Mutating a minibinder against an Exiguobacterium HTH tetR-type domain-containing protein

The target was an HTH tetR-type domain-containing protein from Exiguobacterium.

Target sequence: MTRQTIMHVALRQFAKKGFEATTLSTIGTECAMKKQSIYSHFTSKDALFLEIYDEALKNEIAYIDMWISRHEENHLKTLLPMFVEEYLSRHLLDDGMTFFYRFAFYAPEQFKTRIEVGTEQFISHLEAQFIALFKRHMEQLTSTSSPEACALHYLTLFDGLIVGCLYDSPKRYIQRKSAALDLFIHAFVKDDLLDD

Starting binder sequence: MTEEEFEKALKKIKENLDEFLKEVEKSGGPKDERFFNAAIFLKMAVFRLLKHADEFSPKDREILLEDLIELLEILEERYEKAKKQ

Folding the sequences together gives this model.
């Protein structure tokens, strides 16, 4: 309980104001704890950060696994747009996701290698999971490309849709998202008259 | 385009992206969360395409490369706009 409380508060402060501006003192104030009490759980700010990072990475990987497990029985035409929507909406509300992505971009120098390795682990896991997903739905795919190629095309499209959120009005973004997903589905997923 | 041409172009894009992101960090970092997310996903896309360069047809390689260049340009333009604020 207490250890997890410290980690949740610290995660939120790291995500909001960065590594340098977050101190054991500011964490302690929000936890209603003295700095010495935090030291009984964590030897340093660096140790606290790394434990939070490892948990954040694990949770991002687990989110992918859980999402796929919950939705893998849906037709590809349904689950592929759904993943984009739910992923985009999740990052606005999830402090752990905010923490993970902020430090993937702005790693403090002492953590740079650890965070680069973790980012590569996340990317590789995401690819493996989506390749497996497309293989499990192979009967829904046209013969245009392998399940592996289809999955990688989708993830590249997914990356582009996330970038597209930066510069468009909601209307233009919705139009671009619909067009890109429709083209992907038209090219790689078999036409099913009942699902059109 | 050939696999070798594709990998060479992707490595160039990776170098340009890495240099751009160093400049962003040096200037105090991005001002909004959506820039973070976009930069990370662009890094993921470049990493993915380098790792799997042999999985794409010659035509797909050209399309994907053009898309990445456009996305990088959008990110750079967004950053320059944010610097004024």
């Amino acid at each position: 309980m207490t250890r997890q409380t410290i980690m949740h508060v610290a995660l939120r402060q790291f995500a909001k104001k960065g590594f340098e501006a977050t101190t054991l003192s500011t964490i302690g104030t929000e936890c209603a704890m003295k700095k010495q009490s935090i030291y009984s759980h964590f030897t340093s700010k660096d140790a606290l950060f790394l434990e939070i990072y490892d948990e954040a990475l694990k949770n991002e990987i687990a989110y992918i696994d859980m999402w796929i497990s919950r939705h893998e029985e849906n037709h590809l035409k349904t689950l592929l747009p759904m993943f984009v929507e739910e992923y985009l909406s999740r990052h606005l509300l999830d402090d752990g996701m905010t923490f993970f992505y902020r430090f993937a971009f702005y790693a403090p120098e002492q953590f740079k290698t650890r965070i680069e390795v973790g980012t590569e682990q996340f990317i590789s896991h995401l690819e493996a999971q989506f390749i497996a997903l497309f293989k499990r739905h192979m009967e829904q795919l046209t013969s245009t490309s392998s399940p592996e190629a289809c999955a990688l095309h989708y993830l590249t499209l997914f990356d582009g849709l996330i970038v597209g959120c930066l510069y468009d009005s909601p209307k233009r973004y919705i139009q671009r998202k619909s067009a890109a997903l429709d083209l992907f589905i038209h090219a790689f997923v078999k036409d099913d008259l009942l699902d059109d | 385009m050939t696999e070798e041409e594709f990998e060479k172009a992707l490595k160039k894009i990776k170098e340009n992206l890495d240099e751009f992101l160093k400049e962003v960090e040096k200037s105090g970092g991005p001002k909004d969360e959506r820039f973070f997310n976009a930069a990370i996903f662009l890094k993921m896309a470049v990493f993915r395409l380098l790792k799997h360069a042999d999985e794409f047809s010659p035509k797909d390689r050209e399309i994907l490369l053009e898309d990445l260049i456009e996305l990088l340009e959008i990110l750079e333009e967004r950053y320059e706009k944010a610097k004024k604020q």

All structures and binding effects below were computed by a model, and none was measured in an experiment.

Logged Leu21→Met. Predicted affinity for the target: maintained. Both side chains, on the binder's first helix, lay against target Phe105. One medium-sized hydrophobic residue apparently served as well as the other, and the starting design remained the running best.

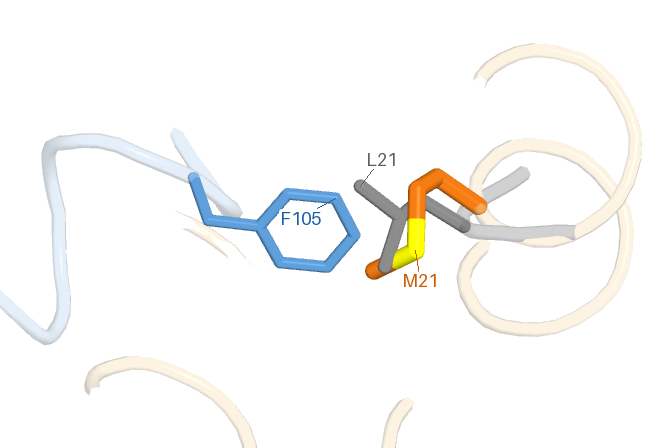
Leu21→Met beside target Phe105, with the old side chain in gray, the new one in orange and target residues in blue. Here and below, any dashes link polar atoms that lie close in one sampled model; only those that persist from model to model count as bonds in the text.

According to the prediction, Pro30→Trp made the binder better at holding the target. In the loop before the second helix, proline had touched target Tyr106, whereas tryptophan rested on target Arg102. An indole ring against arginine can provide a cation–π interaction, which may explain the gain. Binder Glu25 also acquired a hydrogen bond to target Tyr106, and contacts around target Phe105 were redistributed. This variant became the running best.

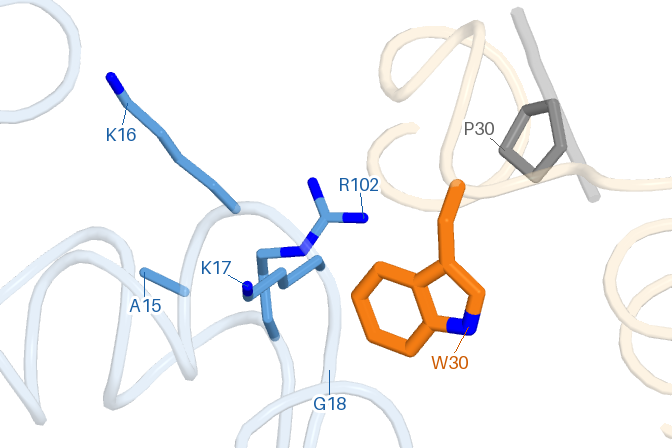
Pro30→Trp near target Lys16, Lys17, Gly18 and Arg102, with the old binder laid onto the new pose.

Status of Leu42→Tyr + Arg48→Gln + Arg78→Leu: predicted affinity greatly diminished versus the running best. The model could not place this binder reliably. Previously, Leu42 had touched target Val163, Arg78 had lain on target Tyr167, and Arg48, on the second helix, had formed salt bridges with target Glu127 and Asp159. Neutral glutamine cannot replace those charge pairs, a plausible cause, though the three mutations were not separated.

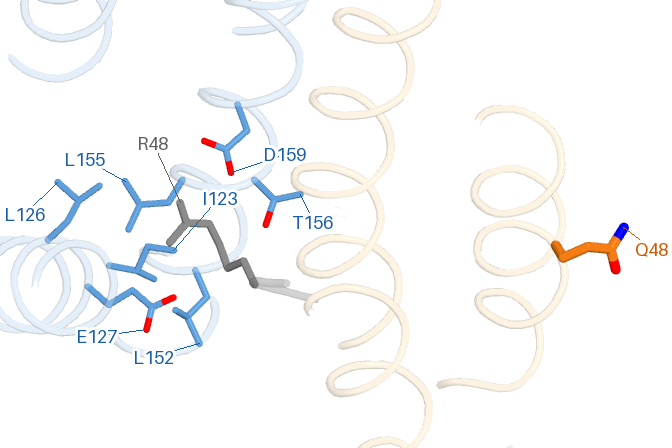
Arg48→Gln laid onto the earlier design's pose, near target Glu127, Leu155 and Asp159.

Logged Leu75→Met. Modelled affinity for the target: maintained. Leucine, on the third helix, had made no consistent contact, while the longer methionine reached target Tyr167. The added contact brought no evident benefit, and the running best was unchanged.

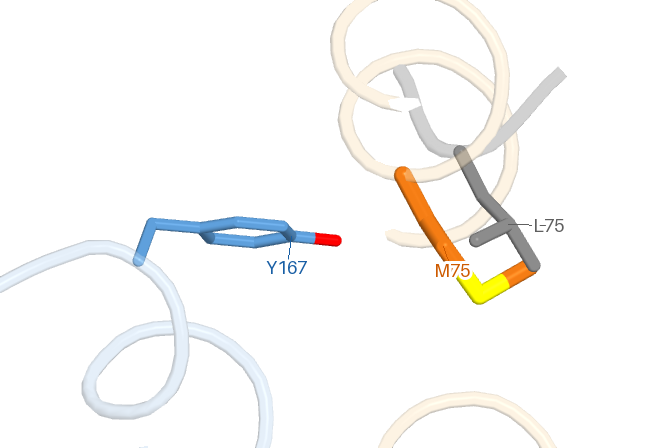
Leu75→Met beside target Tyr167.

The prediction was that Leu64→Ile made the binder worse at holding the target. From the third helix, leucine had fitted against target His153 and Thr156, but isoleucine only grazed Thr156. Branching closer to the backbone probably left it unable to cover the same surface. Leucine was kept.

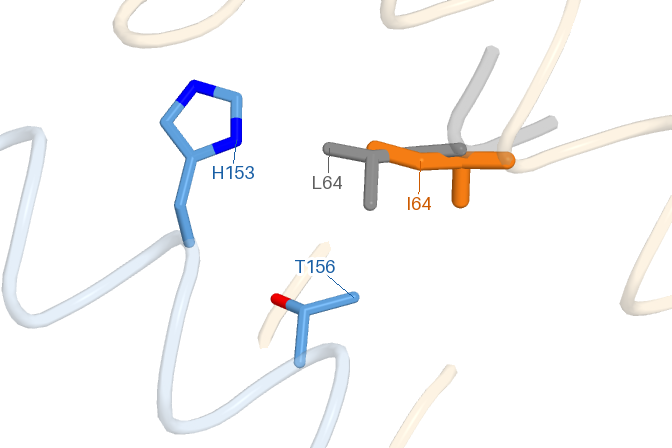
Leu64→Ile with target His153 and Thr156.

Status of Glu25→Trp: predicted affinity diminished versus the running best. Glutamate, on the first helix, had both touched target Tyr106 and hydrogen-bonded to it. Tryptophan kept only the packing. The lost bond may have outweighed new ones from the backbone of binder Arg34 and Phe35 to target Tyr167. Glutamate stayed.

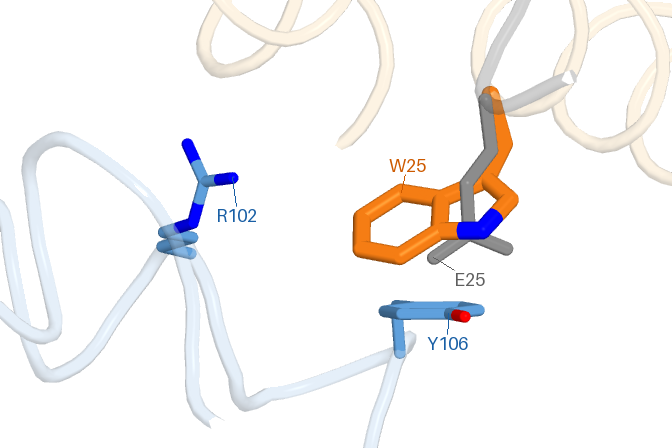
Glu25→Trp near target Arg102 and Tyr106.

Logged Asn37→Glu + Ala38→Met + Leu42→Lys + Phe47→Val. Computed affinity for the target: much worsened. No dependable binding arrangement emerged. Along the second helix, Asn37 had lacked a stable partner, Ala38 had sat against target Val163 and Leu166, Leu42 against Val163, and Phe47 against target Glu120 and Ile123. Crowding at 38, charge on a hydrophobic patch at 42 and lost bulk at 47 could each have contributed.

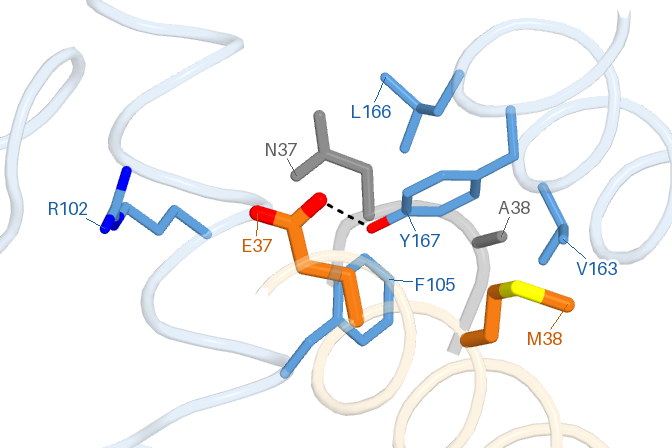
Ala38→Met and Asn37→Glu near target Arg102, Val163, Leu166 and Tyr167.

According to the prediction, Asn37→Phe + Phe41→Trp + Ile74→Asp made the binder better at holding the target. Phe37 reached target Thr98 and Arg102, where asparagine had held nothing steadily. One turn along the helix, Trp41 kept phenylalanine's contacts with target Tyr101 and Ile162 and added Tyr87, Phe158 and Asp159. Position 74 had no regular partner before or after. Fuller aromatic packing was a likely explanation, although no mutation was tested alone. All three were carried forward.

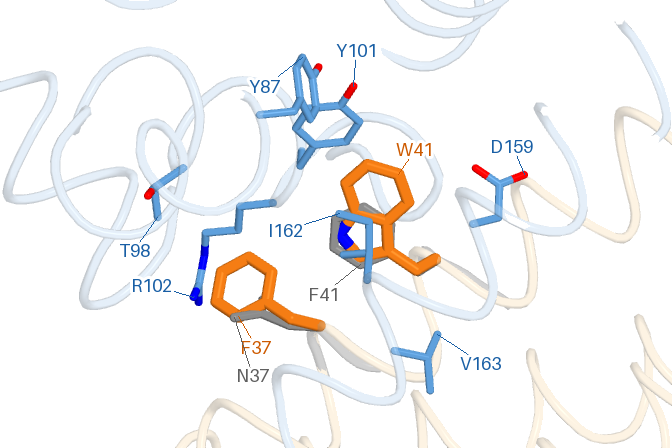
Phe41→Trp and Asn37→Phe among target Tyr87, Thr98, Tyr101, Arg102, Asp159 and Ile162.

Status of Glu33→Lys: predicted affinity sharply diminished versus the running best. Glutamate, early in the second helix, had only brushed target Lys16, and lysine found no lasting contact. Binder Met44 also lost touch with target Asp159. These small changes did not explain so large a drop, but repulsion from target Lys16 and Arg102 might have contributed.

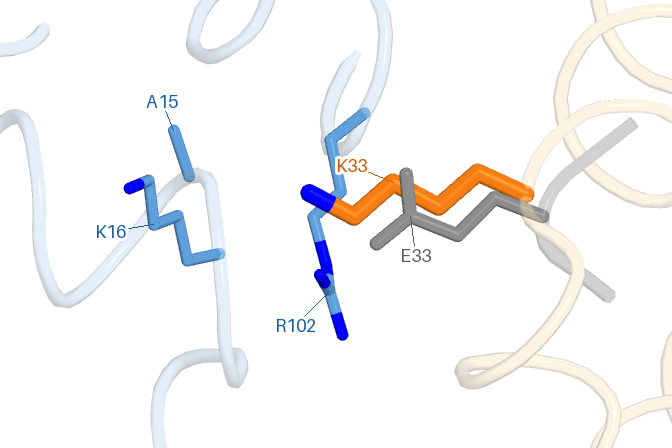
Glu33→Lys near target Ala15, Lys16 and Arg102.

Logged Glu25→Phe + Arg34→Gln + Asp60→Ser + Leu71→Ile. Predicted affinity for the target: much worsened. Phe25 gave up the hydrogen bond to target Tyr106, as tryptophan had, and Ser60 lost aspartate's bond to target His153. Gln34 traded packing on target Leu166 for a hydrogen bond to its backbone, while Ile71 sat more firmly on target Val163. Binder Phe36, Phe37 and Ala38 each shed a contact. The losses apparently outweighed the gains, with no single mutation identifiable as the cause.

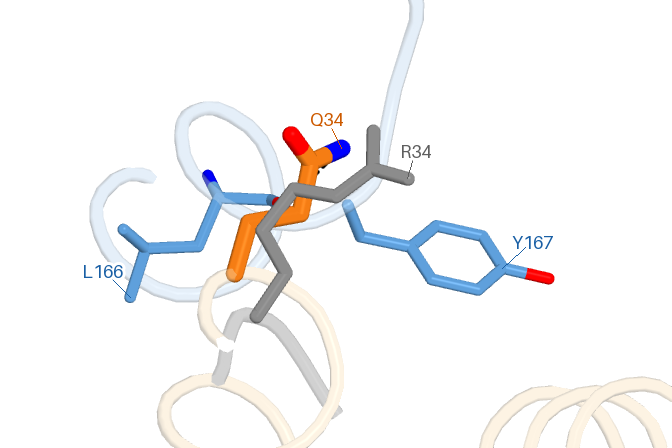
Arg34→Gln beside target Leu166 and Tyr167.

In the prediction, Trp30→Asp + Arg48→Leu + Arg78→Leu made the binder far worse at holding the target. The binder shifted position. Asp30 replaced ring packing on target Arg102 with a salt bridge. Leu48 touched target Ile123, Glu127 and Leu152 but could not pair with the charges of Glu127 and Asp159. Leu78 moved from target Tyr167 to Leu166 and lost a salt bridge to target Asp168. One new charge pair and some hydrophobic contact seemingly could not repay these losses.

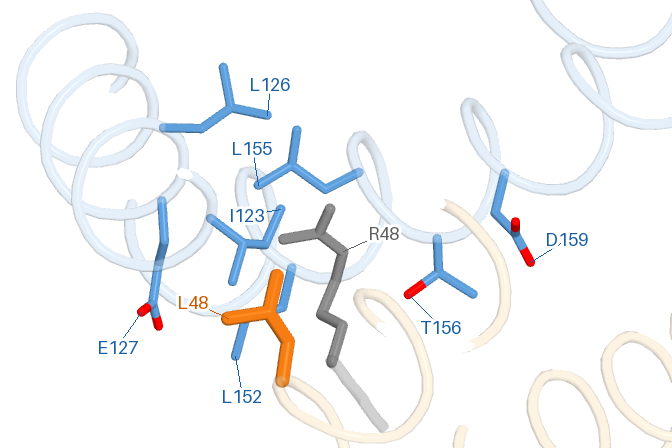
Arg48→Leu among target Ile123, Glu127, Leu152 and Asp159.

Status of Lys43→Arg + His52→Thr + Leu71→Met: computed affinity greatly diminished versus the running best. The placement of the binder became uncertain. Lys43 had lain on target Phe105 and hydrogen-bonded to its backbone, His52 had bonded to target Glu127 and touched Leu152, and Leu71 had skimmed target Gly160 and Val163. Threonine may have been too short to stand in for histidine, but its effect was not isolated.

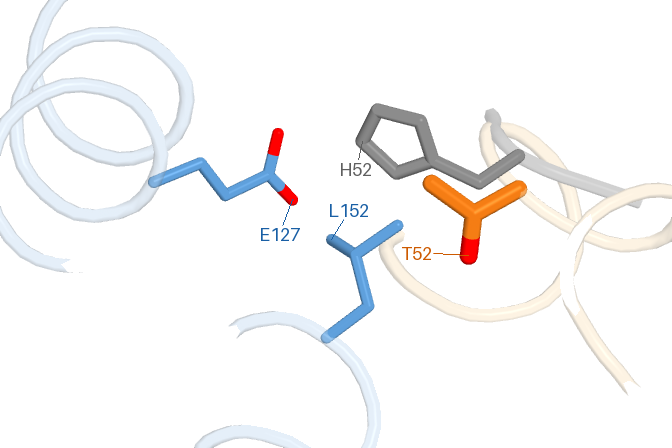
His52→Thr with target Glu127 and Leu152.

Logged Met44→Leu + Phe47→Ile + Arg48→Asn. Predicted affinity for the target: much worsened. Again the model settled on no trustworthy complex. Met44 had contacted target Tyr101, Phe105 and Asp159, and Phe47 had covered target Phe105, Glu120 and Ile123. Shorter side chains probably weakened this packing, while asparagine removed the charge at 48. Glutamine, leucine and asparagine there had each accompanied a large predicted loss, always alongside other mutations.

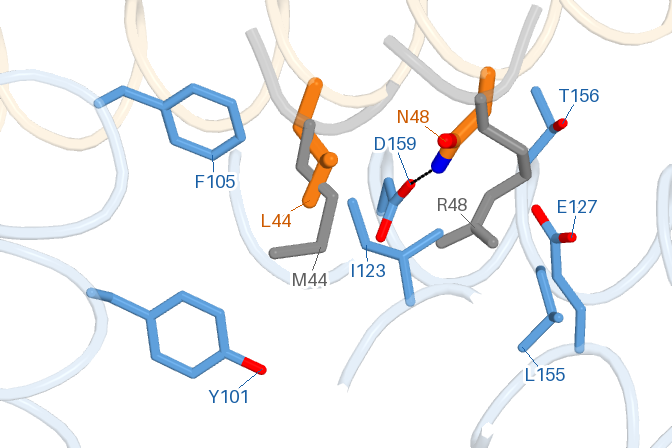
Arg48→Asn and Met44→Leu near target Tyr101, Phe105, Glu127 and Asp159.

According to the prediction, Asp67→Tyr made the binder far better at holding the target. Aspartate, on the third helix, had made no persistent contact. Tyrosine lay across target Thr156, Leu157 and Gly160 and hydrogen-bonded to the Leu157 backbone. Glycine has no side chain, which probably left room for a flat ring to approach the target helix closely. Binder Glu33 also gained a salt bridge to target Arg102. This variant became the running best.

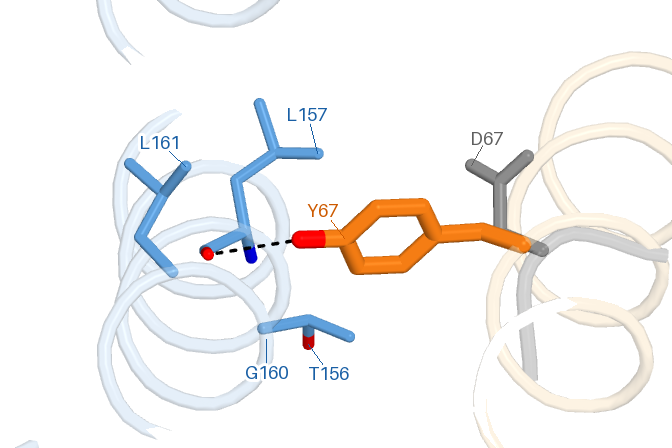
Asp67→Tyr with target Thr156, Leu157, Gly160 and Leu161.

Status of Glu33→Asp + Phe35→Tyr + Glu55→Val + Leu75→Met: predicted affinity improved over the running best. Asp33 preserved the salt bridge to target Arg102, and Tyr35 reached target Tyr167, which phenylalanine had not held. At the end of the second helix, Val55 extended its contact from target Leu152 to Glu148 and Ala149, and removed a negative charge near Glu148. Met75 touched Tyr167 more faintly than leucine had. Positions 35 and 55 seemed the likelier contributors, though neither was isolated. All four mutations were carried forward.

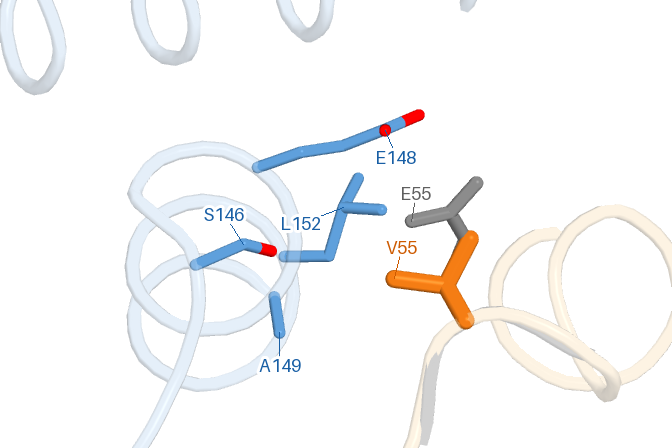
Glu55→Val near target Glu148, Ala149 and Leu152.

Logged Asp60→Asn. Modelled affinity for the target: maintained. Near the start of the third helix, a hydrogen bond to target Ser145 gave way to packing on target His153, and binder Glu25 lost its bond to target Tyr106. Neither bond appeared indispensable in this setting. The running best kept aspartate.

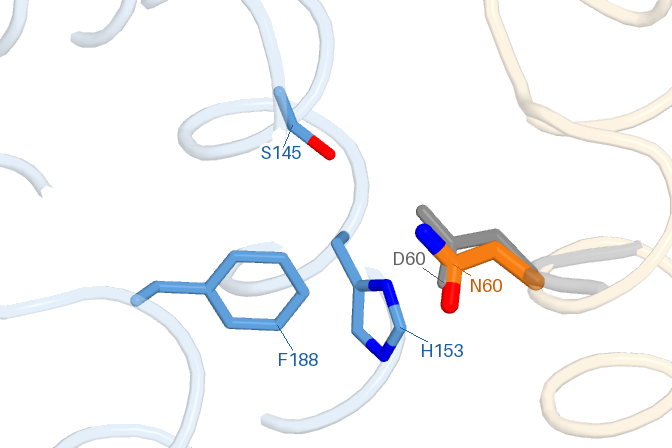
Asp60→Asn near target Ser145, His153 and Phe188.

The model predicted that Arg34→Lys + Leu42→Val + Tyr67→Arg made the binder worse at holding the target. Lys34 still lay on target Leu166, but the shorter Val42 scarcely reached target Val163. Arg67 retained none of tyrosine's packing or its backbone hydrogen bond. Given the earlier effect of tyrosine alone, losing it was probably the main cost.

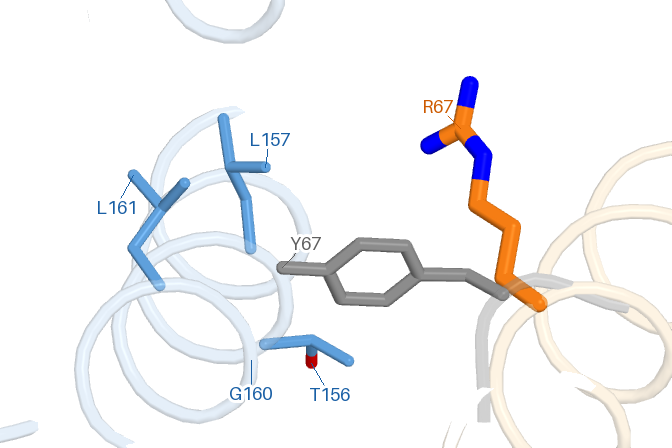
Tyr67→Arg near target Thr156, Leu157 and Gly160.

Status of Tyr35→Leu + Phe37→Leu + Arg78→Asn: predicted affinity diminished versus the running best. Leu35 and Asn78 both still touched target Tyr167, but Asn78 lost the salt bridge to target Asp168, along with a possible repulsion from target Arg172. Leu37 kept only target Arg102, whereas phenylalanine had also reached Thr98, Tyr101 and Leu166. The smaller footprint and the missing salt bridge could both have mattered.

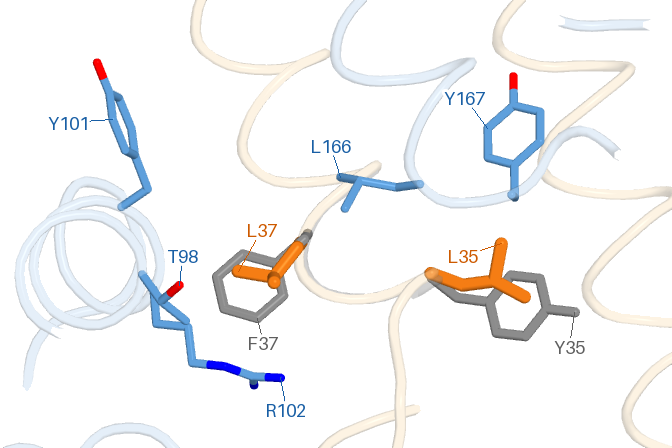
Phe37→Leu and Tyr35→Leu near target Thr98, Tyr101, Arg102, Leu166 and Tyr167.

The best design overall carried Pro30→Trp + Glu33→Asp + Phe35→Tyr + Asn37→Phe + Phe41→Trp + Glu55→Val + Asp67→Tyr + Ile74→Asp + Leu75→Met. Its interface was modelled with confidence, and it was predicted to bind far better than the starting design.

Final binder sequence: MTEEEFEKALKKIKENLDEFLKEVEKSGGWKDDRYFFAAIWLKMAVFRLLKHADVFSPKDREILLEYLIELLEDMEERYEKAKKQ

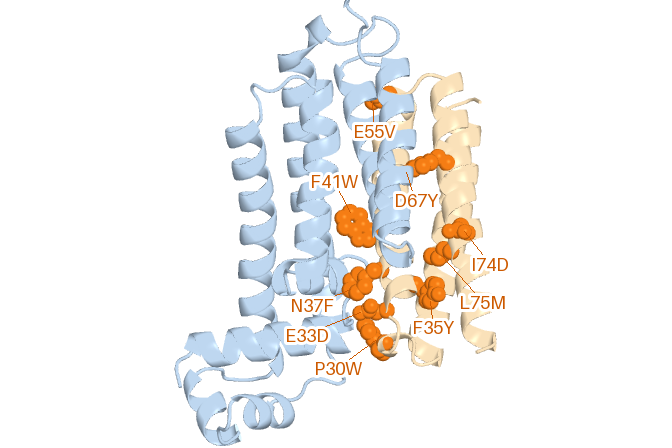
The final complex, with the target in pale blue, the binder in pale orange and side chains that differ from the start as orange spheres.

The predictions favored an interface carried by the binder's second helix and supported by its third. Aromatic side chains suited it: Trp30 on target Arg102, Phe37 and Trp41 around target Tyr101, and Tyr67 over target Thr156, Leu157 and Gly160. Trp30 and Tyr67 had the clearest support, since each helped as a single mutation. The preferred design also kept hydrophobic Leu42, Met44, Phe47 and Val55 along the second helix, and Leu64 against target His153 and Thr156.

Among polar positions, the predictions favored an acid at binder position 33 near target Arg102, Glu25 beside target Tyr106, and Arg48 between target Glu127 and Asp159, with His52 also bonding to Glu127. They disfavored lysine at 33, an aromatic ring at 25 and isoleucine at 64. On the weaker evidence of combined mutations, they also argued against removing the charge at 48 or 78, shortening the side chains at 37, 42, 44, 47 or 52, and replacing the ring at 67.